The target is a large polyvalent protein-associated domain-containing protein from Eubacteriales, and the sequence used here may be just one domain of it.

Target sequence: MLGRLISDCEYYLGYGYRDPDKLWAHDEKEQIEKIKKIWLSFSELEKPEWLTWEQIIAYEKEMCK

The binder is an antibody Fv that starts as: VH: EVQLQQSGPELEKPGASVKISCKASGYAFFMLTFNWVKQSNGKSLEWIGNIAARNGGTSYNQKFKGRATLTVDKSSSTAYMQLKSLTSEDSAVYYCARSLFQGPLLDYWGQGTTLTVSS VL: DIQMTQSPASLSASVGETVTITCRASKNINNRVAWYQQKQGKSPQLLVYNAKKLGEGVPSRFSGSGSGTQFSLKINSLQPEDFGSYYCQHLVNPPVTFGGGTKLEIK

Structure prediction before any mutation:
Amino acid sequence: MLGRLISDCEYYLGYGYRDPDKLWAHDEKEQIEKIKKIWLSFSELEKPEWLTWEQIIAYEKEMCK
Amino acid sequence: EVQLQQSGPELEKPGASVKISCKASGYAFFMLTFNWVKQSNGKSLEWIGNIAARNGGTSYNQKFKGRATLTVDKSSSTAYMQLKSLTSEDSAVYYCARSLFQGPLLDYWGQGTTLTVSS
Amino acid sequence: DIQMTQSPASLSASVGETVTITCRASKNINNRVAWYQQKQGKSPQLLVYNAKKLGEGVPSRFSGSGSGTQFSLKINSLQPEDFGSYYCQHLVNPPVTFGGGTKLEIK
Repeated sequence: MLGRLISDCEYYLGYGYRDPDKLWAHDEKEQIEKIKKIWLSFSELEKPEWLTWEQIIAYEKEMCK
Repeated sequence: EVQLQQSGPELEKPGASVKISCKASGYAFFMLTFNWVKQSNGKSLEWIGNIAARNGGTSYNQKFKGRATLTVDKSSSTAYMQLKSLTSEDSAVYYCARSLFQGPLLDYWGQGTTLTVSS
Repeated sequence: DIQMTQSPASLSASVGETVTITCRASKNINNRVAWYQQKQGKSPQLLVYNAKKLGEGVPSRFSGSGSGTQFSLKINSLQPEDFGSYYCQHLVNPPVTFGGGTKLEIK
């Protein structure tokens, strides 16, 4: 689930040209909120090594202007 | 804030090489793709190529393939464009511009670097 | 490769007028076009992407339109700071190509 949400953000910012219909949530803020919720639901041992909180904030800054 | 700061003007002779830098600040570096654009006579724009910061993956305009080399230095958040075998036709302003995740939208541009090639 | 044909090459207009610059793509690119403004002695800056979406901080007197192969940039009520050069770019796939540019001079 988290991988799909991030992949949609990468497409949105790249070849998707900021089209919210390319996002799972169809909305930039809802997309980021969903990502944050899932990421925070992991224990520290279960946090995915491929995604940091700093990266989530970077997606937010680029997507939620 | 998002900034791309390019190295200063270059004066070279035909046959030489030049290396122009572009330092990114105010970005999450992992998202960046550095695009290089040539502007001739203050008018026409030509895309030279790009390089992804995350993996160093490159794409080149066929006109510049073999003469242009794009690199990145992750530790300094800096991209480089080297152009070799210079001729007077290479006299131009060279821009770096960012896009994200291999997309071609150039939403921020550096200030440009003037290259003069004369005998 | 996709070629972008831009017209006119130059344009003179007075402050307060409305002008339109056009761009034609050599193939259907849906809405995948951007417009850039380059003021004299400055680097290009993004105005419009996806044919009609305004870049951050771009005044509402700028608007883009079109789809398929025909695209327009419209500038309502020209201001002195609007003179300069304008370029279209396709947003489809490498190689990236630009229109030939339009120089807007205010008289």

The site spans helical residues E10, L13 and P20, a loop from G14 to D19, and a second helical stretch bearing Q55, A58, Y59, K61 and E62, with K65 just beyond. Numbering is sequential along each chain. Binder residues are marked heavy or light, and unmarked residues belong to the target. All structures and outcomes here come from computation, not measurement.

The first mutant pairs heavy Y108I with light L91S. The tyrosine, in CDR-H3, has no stable target contact, while the leucine, in CDR-L3, rests against Y17 and hydrogen-bonds to it through the backbone. On a first look, the pair is predicted to be binding-neutral and is set aside. Serine keeps both interactions, plausibly because a backbone bond needs no particular side chain. Elsewhere, heavy Q102 stops packing against Y15.

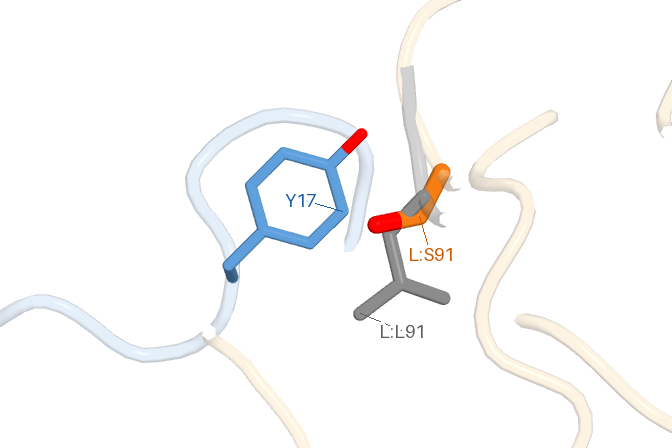
Light L91S beside Y17, with the old side chain in gray, the new one in orange and the target in blue. Throughout, dashed lines are the polar contacts of just the one model drawn; a bond that most other predictions lack is treated as absent in the text.

The next mutant combines heavy M31V and light V92F. The CDR-H1 methionine lies across A58, Y59 and E62, whereas the CDR-L3 valine only grazes Y15. The prediction: a far worse binder. The new valine makes no lasting contact, the phenylalanine still only grazes Y15, and heavy Q102 loses its backbone hydrogen bond to Y15. A short, branched side chain probably cannot reach the helix, although either mutation may contribute.

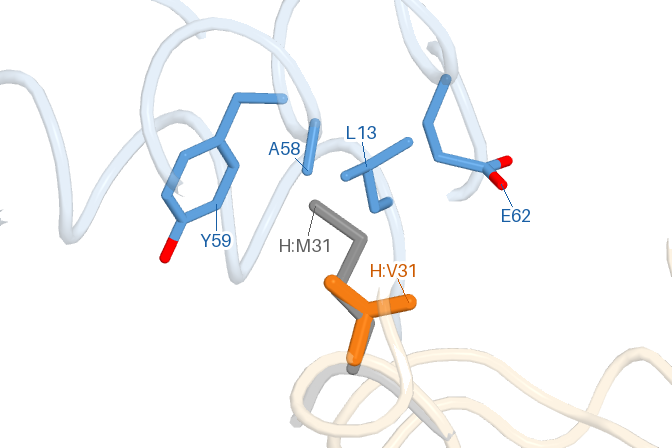
Heavy M31V with target residues L13, A58, Y59 and E62.

Heavy F30Y alters a CDR-H1 ring that sits on Q55, A58 and Y59, and light L91Y replaces the leucine against Y17. Swapping in both tyrosines is expected to leave a weaker binder. Heavy Y30 retains only Q55, light Y91 loses its hold on Y17, and heavy M31 slips off A58. The extra bulk may fit poorly at either site.

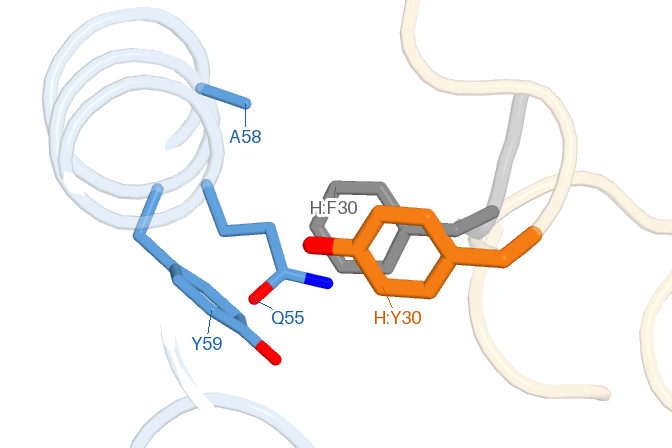
Heavy F30Y with target residues Q55, A58 and Y59.

Heavy F101W and heavy Q102G change neighbours in CDR-H3. The phenylalanine contacts E10, L13 and Y59, and the glutamine packs against Y15 while hydrogen-bonding to it through the backbone. The pair seems to help predicted binding, and this mutant becomes the best design so far. Tryptophan covers the same residues, glycine keeps the backbone bond without the packing, and heavy R54 loses its salt bridge to E10. These contacts do not explain the gain, though glycine may let the loop bend with less strain.

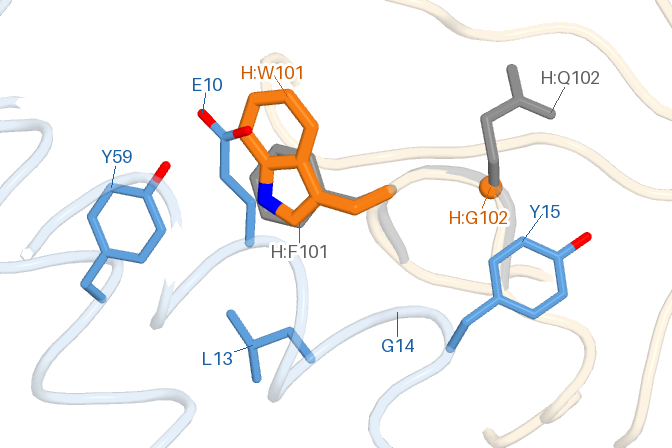
Heavy F101W and heavy Q102G with target residues E10, L13, G14, Y15 and Y59.

On that background come heavy Y27F, at a CDR-H1 residue that skims A58, K61 and E62, and heavy P104L, at a CDR-H3 proline lying against Y15. The computed result: a better binder, so both are carried forward. Heavy F27 has no stable contact, but heavy L104 keeps Y15 and adds a backbone hydrogen bond to Y17. Heavy L105 now packs against Y17, and light R32 bonds to the backbone of Y15. Removing proline frees the backbone and restores its amide hydrogen, which may help the loops fit together, but neither mutation is tested alone.

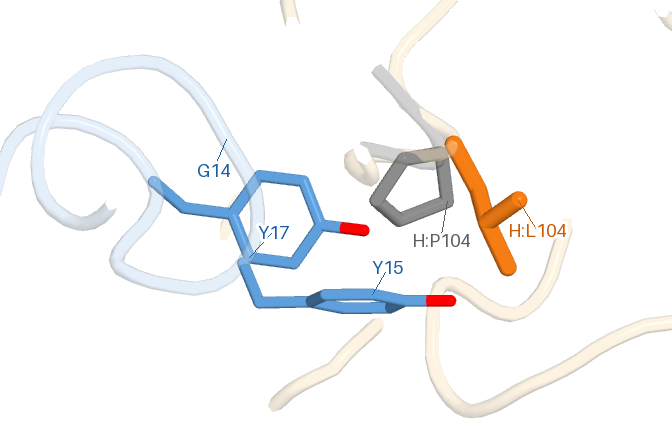
Heavy P104L with target residues G14, Y15 and Y17.

Light Y49L replaces a framework tyrosine that leans on Y17 and R18, and light L91T revisits the leucine that packs and bonds with Y17. These swaps are predicted to weaken binding and are dropped. Threonine preserves both interactions, whereas light L49 leaves R18 and only brushes Y17. Loss of a flat ring against arginine is a likely cause, though the threonine may share the cost.

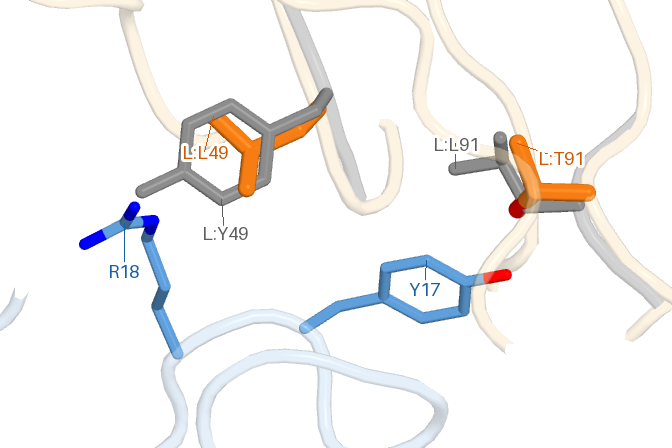
Light L91T and light Y49L with target residues Y17 and R18.

Heavy G103K puts lysine in place of a CDR-H3 glycine that lightly touches G14, Y15 and Y17. It appears to hurt predicted binding severely. No reliable bound arrangement emerges, so there are no new contacts to interpret. There may simply be no room for a long, charged side chain.

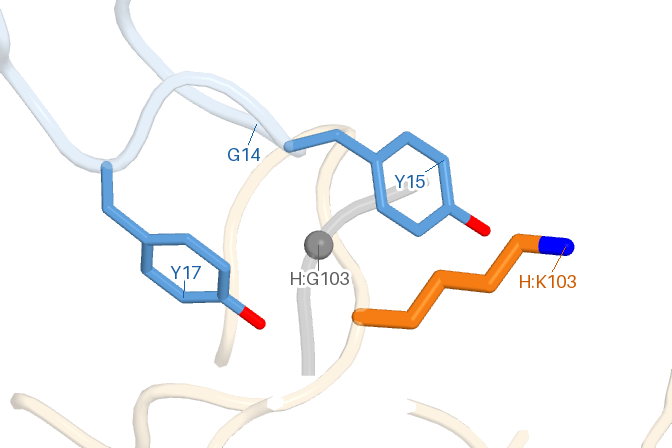
Heavy G103K with target residues G14, Y15 and Y17.

Heavy G103A adds just a methyl group to that same glycine beside the target loop. The modelled outcome: a worse binder, so glycine stays. Alanine packs against G14 and Y17, but light R32 loses its hydrogen bond to the Y15 backbone. Taken with the lysine result, this suggests that the position needs glycine's small size or its backbone freedom.

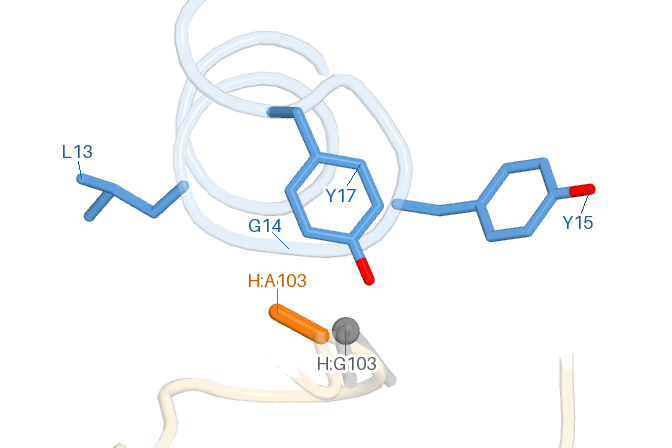
Heavy G103A with target residues L13, G14, Y15 and Y17.

Heavy W101F returns the tryptophan on E10, L13 and Y59 to phenylalanine. Restoring the smaller ring is expected to give a stronger binder, and this is now the best design so far. Phenylalanine touches the same residues, and heavy R54 regains its salt bridge to E10, perhaps because it has more room. The earlier gain therefore probably came from heavy Q102G, although the background has changed since then.

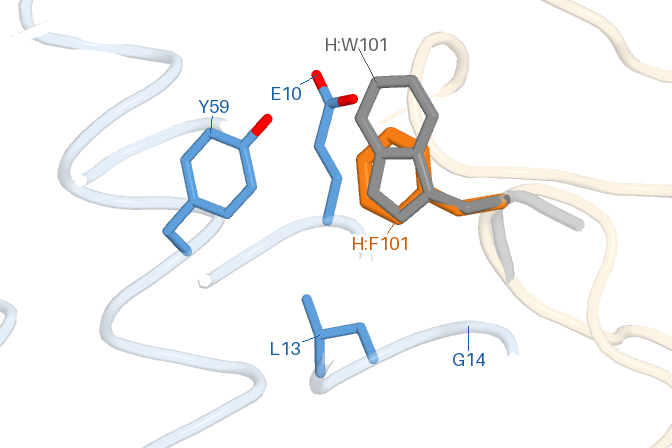
Heavy W101F with target residues E10, L13, G14 and Y59.

Heavy D107Y replaces a CDR-H3 aspartate that forms a salt bridge with R18 in the starting design but by now is only marginally in contact. In the prediction it hurts binding badly. Tyrosine both packs against R18 and hydrogen-bonds to it, so the contacts do not account for the loss. One possibility is that a negative charge is needed where R18 and heavy R98 approach each other.

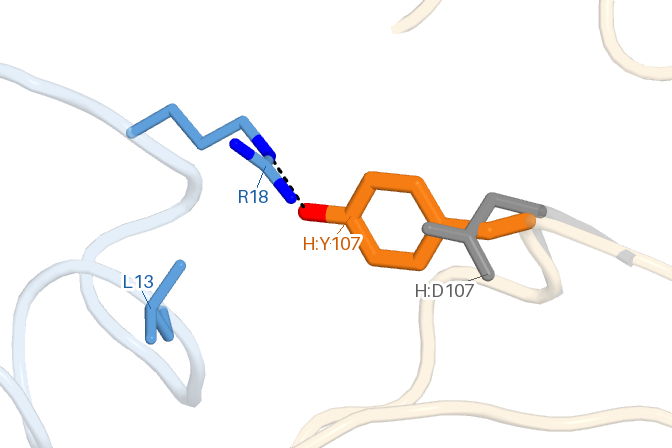
Heavy D107Y with target residues L13 and R18.

Heavy G102V changes a glycine that now just skirts Y15, and light Y49F removes the hydroxyl from the ring against R18. The prediction for the pair: essentially no change in binding, and neither is kept. Valine also skirts Y15, phenylalanine contacts Y17 and R18, and light N50 trades its hydrogen bond to the Y17 backbone for packing. Set beside the leucine variant, this hints that the ring at light position 49 matters more than its hydroxyl.

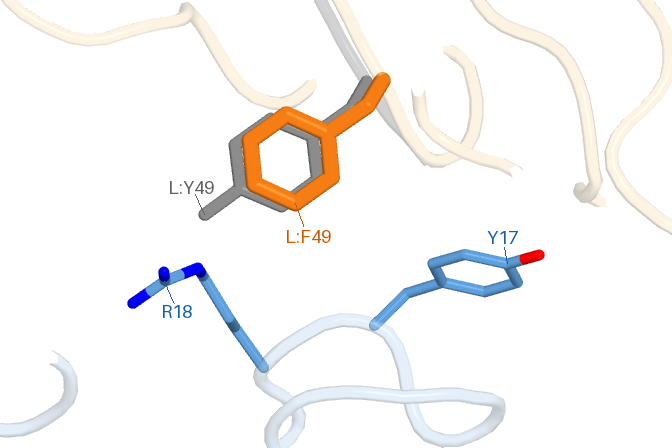
Light Y49F with target residues Y17 and R18.

Heavy L100K and light L91K replace two leucines, the first in CDR-H3 against L13 and E62, the second against Y17. Swapping in the lysines is predicted to leave a much weaker binder. Both keep the old contacts, heavy K100 adds a salt bridge to E62, and heavy R98 is no longer close to R18, none of which explains the drop. The cost of partly burying charge at one or both hydrophobic sites may outweigh the new ion pair.

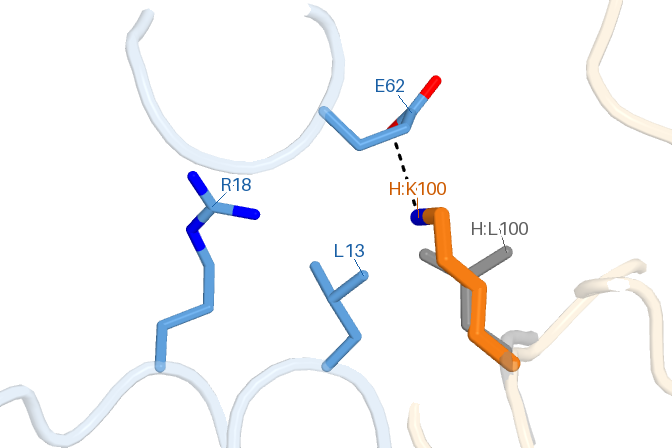
Heavy L100K with target residues L13, R18 and E62.

Light K53N alters a CDR-L2 lysine at the fringe of R18, D19 and P20. It looks neutral for computed binding and is not adopted. Asparagine makes no persistent contact, and heavy R98 no longer lies near the like charge of K65. This position is probably too peripheral for the change to matter much.

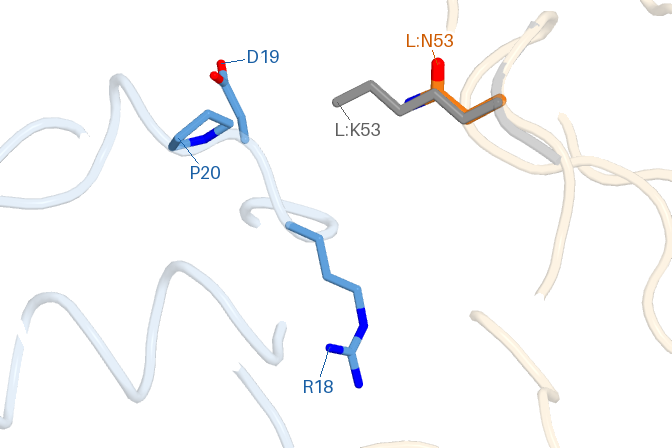
Light K53N with target residues R18, D19 and P20.

Heavy R98F removes a CDR-H3 arginine that forms a salt bridge with E62 while sitting near the positive R18 and K65. The modelled result: a worse binder. Phenylalanine finds no stable partner. Heavy F27 gains contact with E62, light Y49 shifts from R18 to Y17, and light N50 exchanges its Y17 hydrogen bond for packing. The salt bridge is apparently worth more than relief from the nearby repulsion.

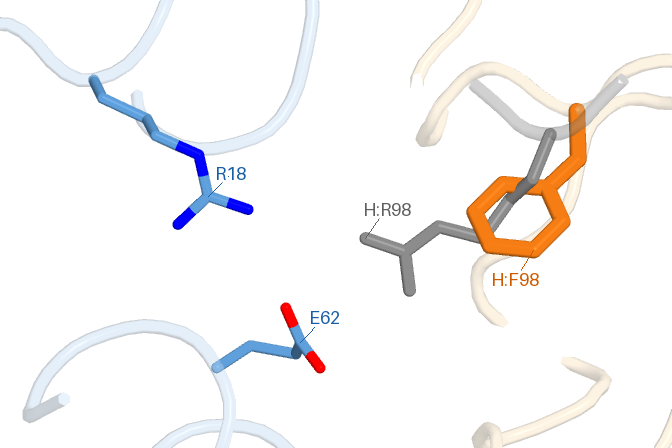
Heavy R98F with target residues R18 and E62.

Heavy F30V replaces the ring on Q55, A58 and Y59, and heavy F101E replaces the one on E10, L13 and Y59. Together they are expected to leave a far weaker binder. Valine scarcely reaches Q55. Glutamate loses L13 and Y59 and sits against the similarly charged E10, while heavy D107 comes close to E62. Lost hydrophobic packing and charge repulsion probably both contribute, in shares this mutant cannot separate.

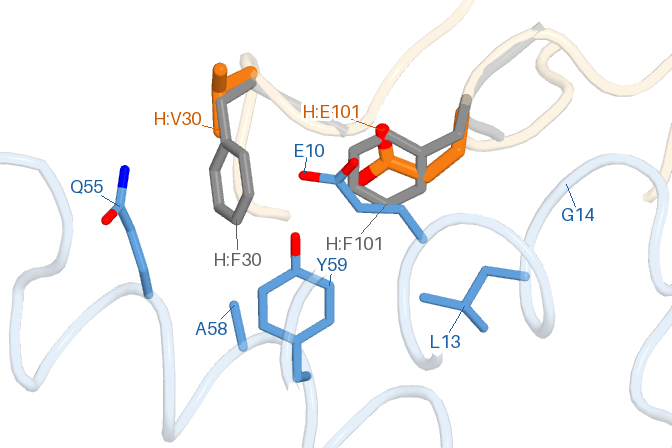
Heavy F101E and heavy F30V with target residues E10, L13, G14, Q55, A58 and Y59.

The best design overall is the one obtained on restoring heavy F101. It differs from the start by heavy Y27F, heavy Q102G and heavy P104L, and it is predicted to bind far better, with a confidently modelled interface.

Final sequence: VH: EVQLQQSGPELEKPGASVKISCKASGFAFFMLTFNWVKQSNGKSLEWIGNIAARNGGTSYNQKFKGRATLTVDKSSSTAYMQLKSLTSEDSAVYYCARSLFGGLLLDYWGQGTTLTVSS VL: DIQMTQSPASLSASVGETVTITCRASKNINNRVAWYQQKQGKSPQLLVYNAKKLGEGVPSRFSGSGSGTQFSLKINSLQPEDFGSYYCQHLVNPPVTFGGGTKLEIK

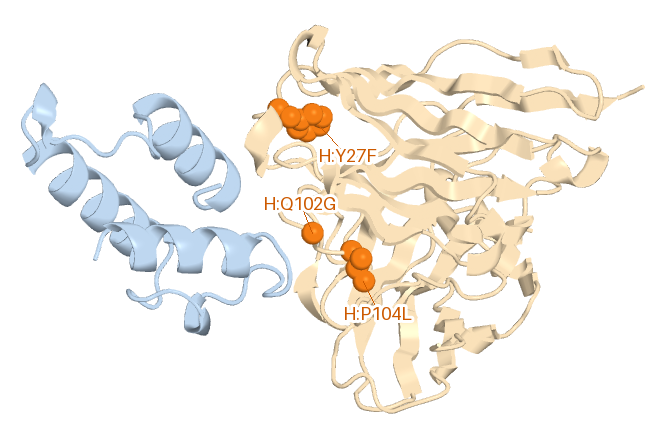
The whole final complex, with the target in pale blue, the binder in pale orange and the side chains that differ from the start as orange spheres.

Against the target's helices, the predictions favor hydrophobic side chains with enough reach: phenylalanine at heavy 30 and heavy 101, methionine at heavy 31 and leucine at heavy 100, together covering L13, A58 and Y59. Salt bridges surround this patch, from heavy R54 to E10, heavy R98 to E62 and light E56 to K65, and aspartate is preferred to tyrosine at heavy 107, near R18.

Against the target's loop, they favor a close backbone fit, with glycine at heavy 103 and, less certainly, a small residue at heavy 102 and leucine in place of proline at heavy 104. Y17 is the hub, met by heavy L104, heavy L105, light R32, light N50 and light L91, while an aromatic ring at light 49 suits R18. The changes to avoid appear to be shortening the hydrophobic contacts or giving them a charge, adding bulk at heavy 101 or heavy 103, and trading the charges at heavy 98 or heavy 107 for aromatic rings.